An isoleucine on an exposed strand of dCTP deaminase, just ahead of a pair of prolines, marks the site considered here. A 93-residue minibinder lays its three-stranded sheet across this largely nonpolar surface.

Target sequence: MSIKSDRWIEKMALEHGMISPFQAGQVRENQNGRIISYGVSSYGYDVRCSNEFKIFTNINSAIVDPKAFDENSFVDVQSDVCIIPPNSFALARTVEYFRIPRNILTICLGKSTYARCGIIVNVTPLEPEWEGHVTLEFSNTTTLPAKIYAYEGVAQMLFLEANEVCAVSYRDRNGKYQGQTGVTLPRT

Starting binder: SRRRREREERIERRLEKLAEEALRENGLEYLSALVAVFIKTEKDGSEKVDVFVFFIDKKLREAVDVMVIELDDGWTVEEIEEKVREYVEELRR

The predicted pose of the binder on its target:
């Protein structure tokens, strides 16, 4: 099992559509000044989140049940800056659309900029042949409101090549999140 | 957009000022207010707003409460202001 480098990531993005849109190199600023960086790195790819957020509130529920999640617990907003209430979370999606090869497992880790502020970015691994925009989960572990910046770097994708191609991929199983284009709520 | 963000920021400042006035009037000046406003324009031109009002304990430096206001098309800032005043009055209890 090997981690794939920037050379491989760029080739797969440009020639096979693995990452769309693709940003070669690191972007560290825009017209308004410094940003949280995104784009390809030596052994990974820094993704952005879109400006579409689902902010969790406890207005309509006394309990969170993953088997019976109340969709009314979210406030849908569109903004360049999301504000997450203390001890709460928000869902978003990547700007980038992914098409994962059959021989690749992809893992996602939140960027240290957010982690050092007490904001945890959670993403489950992308299985072989997974396709879609990735749903991002931001947990505010602090006692204060926390900011998330849309269109700036939020997480880093790492690509791991398997020694042996899997017998059954996510596509073969018709995975429940395949081909998603928006922010997707929990499913059982 | 920059124009929508500028409008949201003007409303945020207005509501923060009002919320802090209401806190003082109700003996809750140990709290401050932080407001986040999100305006969404639908395809048919209608306009919705979502407002978060965070109440922060000045000494503890933590948010101790949050108010969420969701309004459909036809909303006004005065309507939001009234809801904030009513909420703060109930916090005193």
């Amino acid at each position: 099992m090997s981690i794939k480098s920037d050379r491989w990531i760029e080739k797969m993005a440009l020639e096979h559509g693995m990452i769309s849109p693709f940003q070669a190199g690191q972007v560290r600023e825009n017209q308004n000044g410094r940003i949280i960086s995104y784009g390809v790195s030596s052994y990974g790819y820094d993704v952005r989140c879109s400006n579409e957020f689902k902010i969790f509130t406890n207005i309509n529920s006394a309990i969170v049940d993953p088997k019976a999640f109340d969709e009314n617990s979210f406030v849908d907003v569109q903004s360049d800056v999301c504000i997450i209430p203390p001890n709460s979370f928000a869902l978003a999606r990547t700007v980038e659309y992914f098409r994962i090869p059959r021989n690749i497992l992809t893992i996602c880790l939140g960027k240290s900029t957010y982690a050092r502020c007490g904001i945890i970015v959670n993403v489950t691994p992308l299985e072989p042949e997974w396709e879609g925009h990735v749903t991002l989960e931001f947990s505010n572990t602090t006692t204060l409101p926390a900011k998330i910046y849309a269109y700036e770097g939020v997480a880093q994708m790492l690509f791991l090549e398997a020694n042996e191609v899997c017998a059954v991929s996510y596509r073969d199983r018709n995975g429940k999140y395949q081909g998603q284009t928006g922010v997707t709520l929990p499913r059982t | 957009s920059r124009r929508r963000r500028e409008r949201e920021e003007r409303i945020e400042r207005r509501l923060e000022k009002l919320a802090e006035e209401a806190l003082r009037e109700n003996g809750l000046e140990y709290l401050s207010a932080l407001v986040a406003v999100f305006i969404k324009t639908e395809k048919d031109g209608s306009e919705k707003v979502d407002v978060f009002v965070f109440f922060i304990d000045k000494k503890l430096r933590e948010a101790v409460d949050v108010m969420v206001i969701e309004l459909d098309d036809g909303w006004t800032v005065e309507e939001i202001e009234e809801k904030v005043r009513e909420y703060v009055e109930e916090l005193r209890r």

Every verdict on binding comes from a calculation on a predicted structure, and neither structures nor outcomes are measured.

At the start, binder Phe38, Phe52 and Phe54 cover the surface around target Ile55, Ile83 and Pro85. Each variant is made from the best design so far, the incumbent, and compared with it.

## Variant 1

Problem: What follows from changing arginine 61 to histidine, glutamate 62 to isoleucine, alanine 63 to tyrosine and glutamate 70 to leucine, all on the binder's third strand?

Solution: Predicted binding is reduced, and the starting design stays. In that design, Glu62 rests against target Thr143, while Ala63 touches target Pro86 and shares a backbone hydrogen bond with Thr143. Tyrosine may crowd this close approach, but the variant cannot be placed reliably, and no single replacement can be blamed.

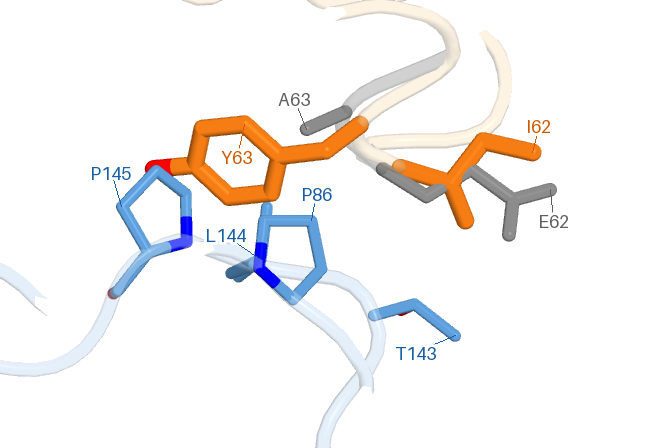
Alanine 63 to tyrosine and glutamate 62 to isoleucine, overlaid on the earlier pose, with old side chains gray, new ones orange, and target Pro86, Thr143, Leu144 and Pro145 blue. Only one of the repeated predictions is pictured each time, with dashes for its possible hydrogen bonds; the discussion ignores those that don't recur across predictions.

## Variant 2

Problem: How does phenylalanine 38 to tyrosine, on the first strand, fare?

Solution: It brings a large predicted gain and becomes the incumbent. The ring still lies against target Ile55, Val77 and Ser79, and packing on target Ile83 gives way to a hydrogen bond with that residue's backbone. In this setting, the hydroxyl plausibly helps secure a ring that already fits.

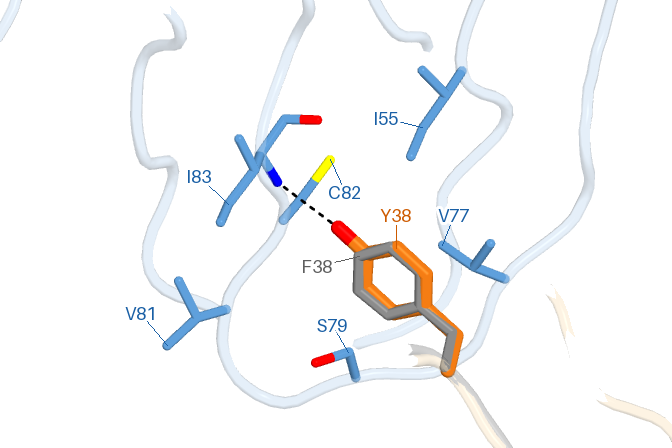
Phenylalanine 38 to tyrosine, beside target Ile55, Val77, Ser79 and Ile83.

## Variant 3

Problem: What about tyrosine 38 to glutamate?

Solution: This is expected to be a far weaker binder, so Tyr38 stays. The binder adopts a different pose, in which Glu38 meets target Val81 and forms a salt bridge with target Lys147. A charged group probably suits the nonpolar patch under the former ring poorly.

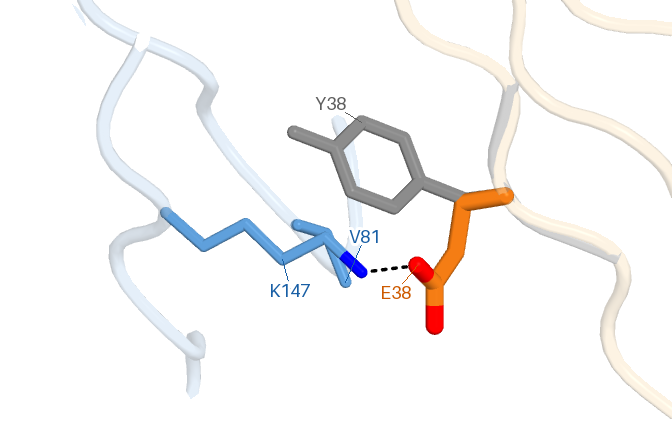
Tyrosine 38 to glutamate, with the old binder overlaid on the new pose near target Val81 and Lys147.

## Variant 4

Problem: On the second strand, what does aspartate 50 to leucine do?

Solution: The result is a predicted loss, and the replacement is dropped. Both side chains lie against target Val75, so the contacts do not explain the difference.

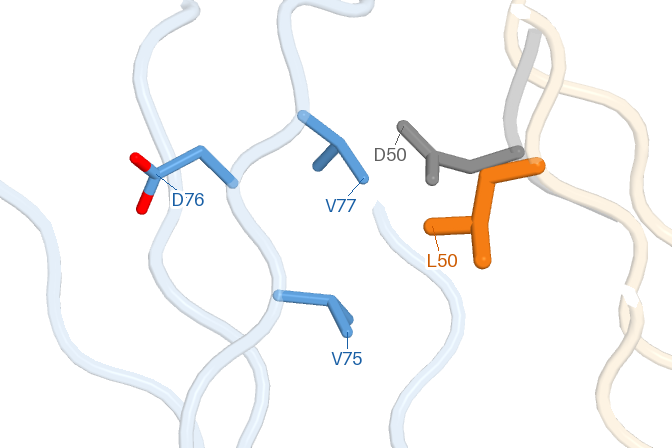
Aspartate 50 to leucine, near target Val75, Asp76 and Val77.

## Variant 5

Problem: What is the effect of valine 66 to tryptophan, on the third strand?

Solution: Predicted binding is improved, and Trp66 is carried forward. Valine has no consistent contact with the target, whereas tryptophan reaches its Thr57, Pro85 and Pro86. Aromatic faces pack well on proline rings, which probably accounts for the gain.

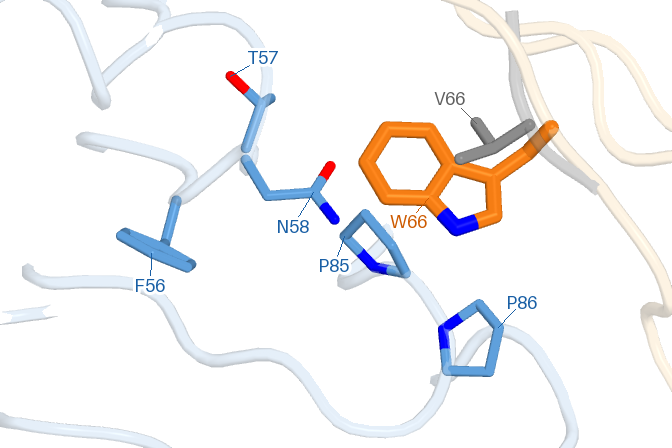
Valine 66 to tryptophan, with target Thr57, Pro85 and Pro86.

## Variant 6

Problem: How do serine 1 to threonine at the binder's tip, phenylalanine 54 to tryptophan on the second strand, and alanine 63 to threonine and glutamate 70 to aspartate on the third fare together?

Solution: A weaker binder is expected, and none is kept. Thr63 adds a hydrogen bond to the backbone of target Thr143, but positions 54 and 66 both lose target Pro86. Binder Ala36 and Glu62 also part from target Ile83 and Thr143, respectively, and faint contacts at positions 1 and 70 fade. The added bulk may hold the sheet away from the target.

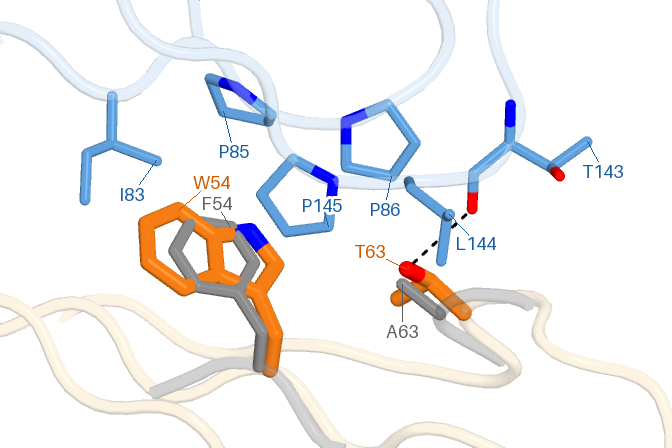
Phenylalanine 54 to tryptophan and alanine 63 to threonine, near target Ile83, Pro85, Pro86, Thr143 and Pro145.

## Variant 7

Problem: Where does tyrosine 38 to tryptophan rank?

Solution: Predicted binding is reduced, leaving Tyr38 in place. Tryptophan covers target Ile55, Val77 and Ile83, but loses Ser79 and the bond to the Ile83 backbone. A new hydrogen bond from binder Lys40 to the backbone of target Asp76 does not compensate, suggesting that the larger ring fits less well.

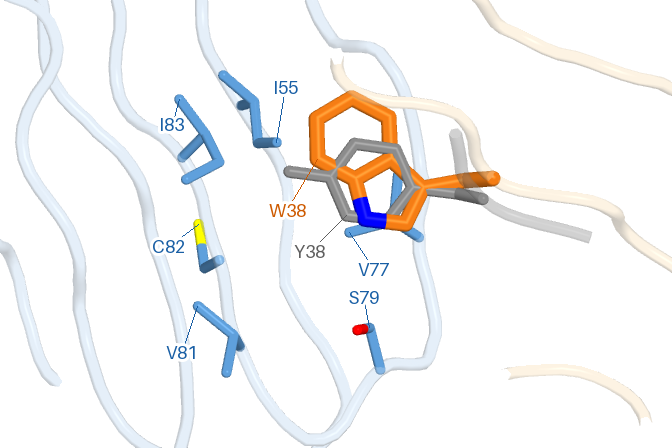
Tyrosine 38 to tryptophan, among target Ile55, Val77, Ser79 and Ile83.

## Variant 8

Problem: What happens with alanine 19 to glycine, in the first helix?

Solution: Predicted binding is essentially unchanged, and the incumbent keeps alanine. Neither residue engages the target consistently.

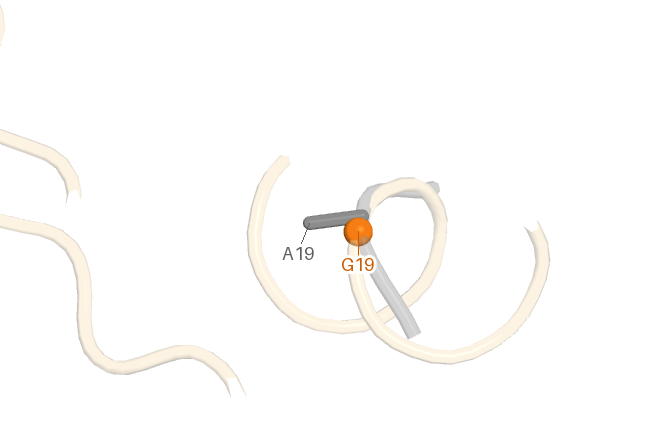
Alanine 19 to glycine, with no target residue near enough to draw.

## Variant 9

Problem: How does tyrosine 38 to glutamine compare?

Solution: The predicted loss is large, so tyrosine remains. No trustworthy pose emerges to show the new contacts. A flexible polar side chain presumably cannot replace the ring against target Ile55 and Val77.

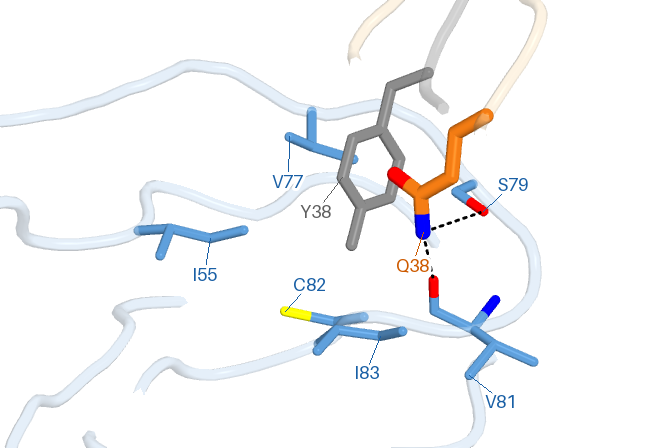
Tyrosine 38 to glutamine, with target Ile55, Val77, Ser79 and Ile83.

## Variant 10

Problem: What comes of aspartate 50 to alanine on the second strand, combined with lysine 17 to arginine, glutamate 82 to alanine and arginine 92 to glycine in the binder's helices?

Solution: This is expected to be a stronger binder, and all four replacements enter the incumbent. Where Asp50 presses on target Val75, Ala50 only grazes Val75 and Val77, and binder Glu70 now settles against Val75. A smaller residue may allow a closer fit, but the helix replacements could contribute despite lacking stable target contacts.

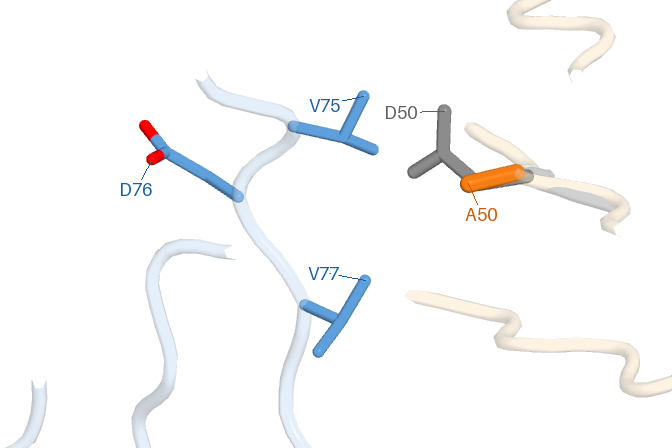
Aspartate 50 to alanine, beside target Val75, Asp76 and Val77.

## Variant 11

Problem: Across the binder's sheet, what do isoleucine 39 to threonine, alanine 50 to lysine, arginine 61 to isoleucine and tryptophan 66 to phenylalanine do?

Solution: They give a predicted loss and are set aside. Lys50 meets target Val75 and bonds to the Asp76 backbone, Ile61 reaches target Leu144, and position 39 stays out of the interface. However, Phe66 retains only target Pro85, and binder Glu70 leaves Val75. The smaller ring is a plausible cause, though it is not tested alone.

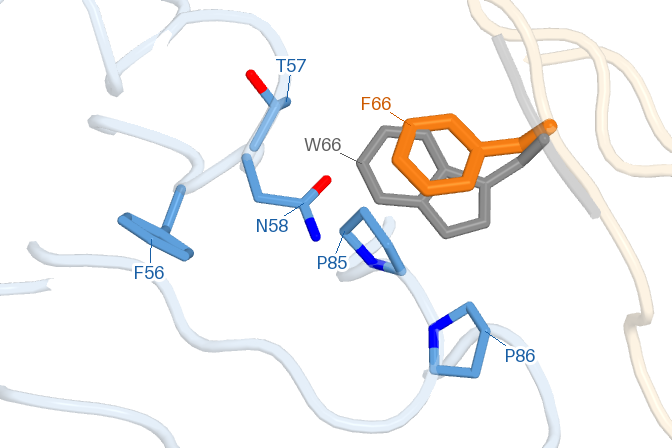
Tryptophan 66 to phenylalanine, near target Thr57, Pro85 and Pro86.

## Variant 12

Problem: What results from arginine 4 to glutamate in the first helix, plus alanine 50 to isoleucine, phenylalanine 54 to leucine and valine 68 to leucine in the sheet?

Solution: Predicted binding is greatly reduced, and the incumbent stands. There, Phe54 spans target Ile83, Pro85, Pro86 and Pro145, Val68 meets target Ile59, and Arg4 and Ala50 make only glancing contact. Losing the ring may matter most, but with several replacements and no dependable pose, that is uncertain.

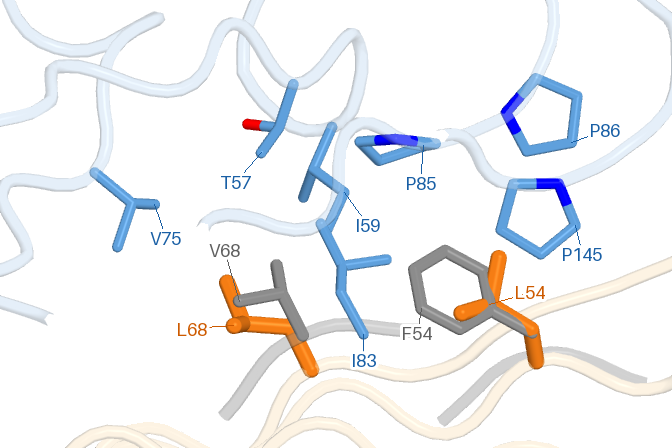
Phenylalanine 54 to leucine and valine 68 to leucine, with target Ile59, Ile83, Pro85, Pro86 and Pro145.

## Variant 13

Problem: What does phenylalanine 54 to valine do alone?

Solution: A much weaker binder is predicted, so Phe54 stays. Valine keeps target Pro86 and Pro145 but loses Ile83 and Pro85. Binder Leu34 and Glu62 also lose target Pro145 and Thr143, respectively. The phenyl ring appears to seat this whole region.

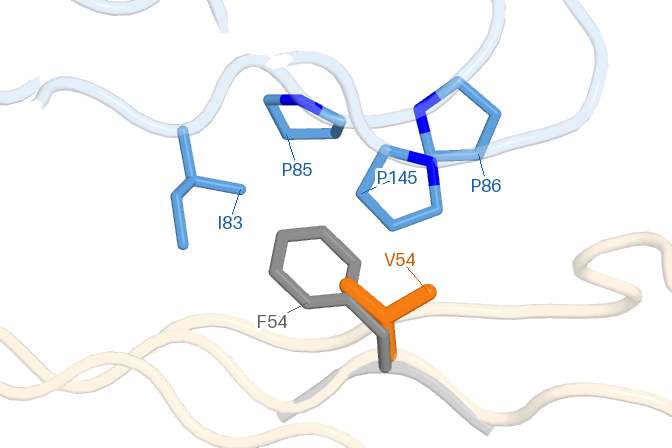
Phenylalanine 54 to valine, beside target Ile83, Pro85, Pro86 and Pro145.

## Variant 14

Problem: How does tyrosine 38 to phenylalanine fare in the present incumbent?

Solution: Predicted binding is about level, and Tyr38 is retained. Phenylalanine contacts target Val77, Ser79 and Ile83, giving up Ile55 and the hydrogen bond. Binder Lys40 gains target Gln78, while Leu34 loses target Pro145. Set against variant 2, this suggests that the hydroxyl's value depends on the rest of the binder, though the contacts do not settle why.

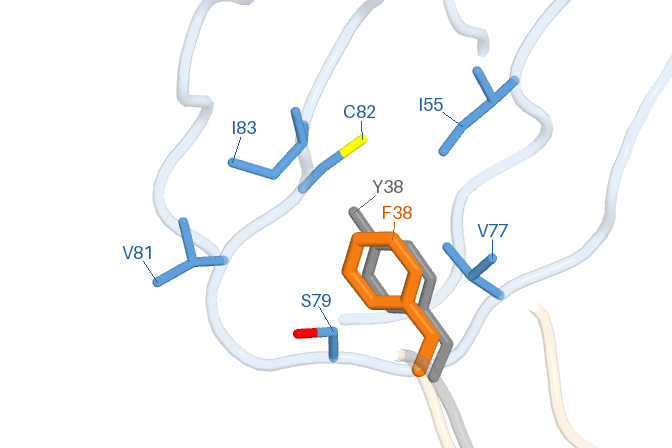
Tyrosine 38 to phenylalanine, near target Ile55, Val77, Ser79 and Ile83.

## Variant 15

Problem: What follows from alanine 36 to leucine, phenylalanine 52 to leucine, phenylalanine 54 to tryptophan and glutamate 62 to aspartate, all in the sheet?

Solution: There is a large predicted loss, and none is adopted. In the incumbent, Phe52 covers target Ile55, Thr57, Val75 and Pro85 alongside binder Phe54, while Ala36 skims target Ile83 and Glu62 meets target Thr143. Reshaping both central rings may spoil the fit, but the variant has no reliable pose to confirm this.

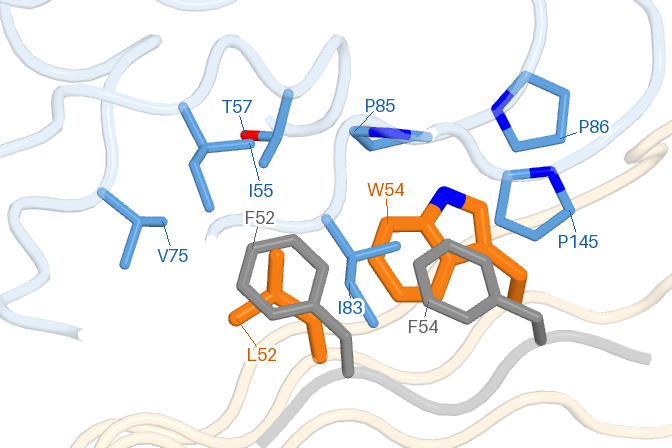
Phenylalanine 54 to tryptophan and phenylalanine 52 to leucine, among target Ile55, Val75, Ile83, Pro85 and Pro86.

## Variant 16

Problem: What is the effect of glutamate 70 to glutamine, on the third strand?

Solution: Predicted binding holds roughly steady, and Glu70 stays. Either side chain rests on target Val75, so the charge seems unimportant.

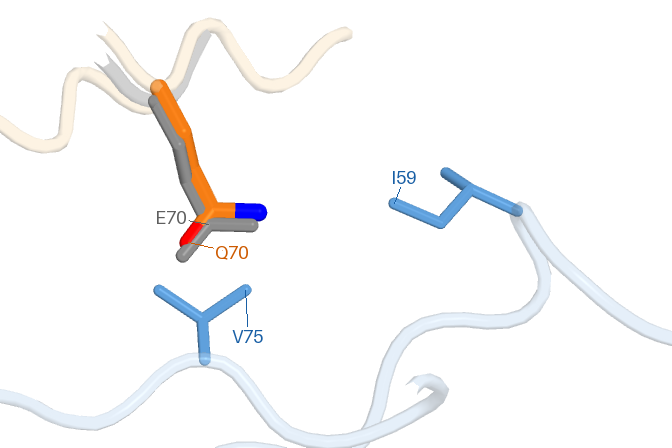
Glutamate 70 to glutamine, with target Ile59 and Val75.

## What the predictions favor

The best design overall is variant 10: SRRRREREERIERRLERLAEEALRENGLEYLSALVAVYIKTEKDGSEKVAVFVFFIDKKLREAVDWMVIELDDGWTVEEIEAKVREYVEELGR

It carries Arg17, Tyr38, Ala50, Trp66, Ala82 and Gly92, has a confidently modelled interface, and is expected to be a far stronger binder than the start.

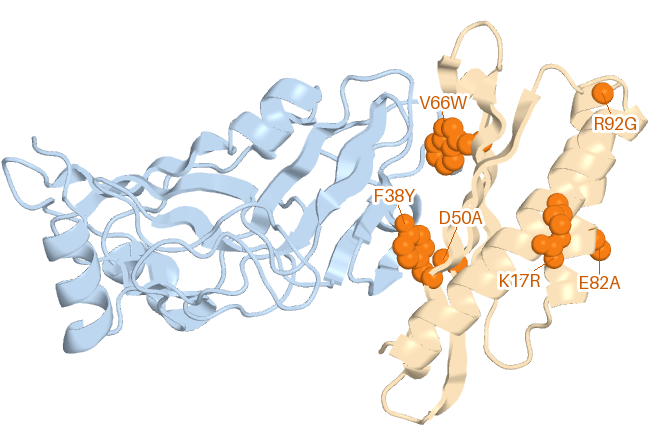
The final complex, with the target pale blue, the binder pale orange and side chains that differ from the start as orange spheres.

The predictions favor a sheet that presents aromatic rings to the target's nonpolar strands and prolines. Binder position 38 does best with tyrosine, although phenylalanine matches it in the final background. Position 54 prefers phenylalanine, and tryptophan at 66 extends coverage over target Pro85 and Pro86. Binder Phe52 also makes broad contact, but is never varied alone.

Around these rings, binder Leu34, Glu62, Val68 and Glu70 supply edge packing, and the small Ala63 bonds backbone to backbone with target Thr143. Alanine looks suitable at 50, though it is only tested alongside other replacements.

The predictions argue against glutamate, glutamine or tryptophan at 38, leucine at 50 and valine at 54. Leucine or tryptophan at 54 and phenylalanine at 66 are also doubtful, on the weaker evidence of combined replacements.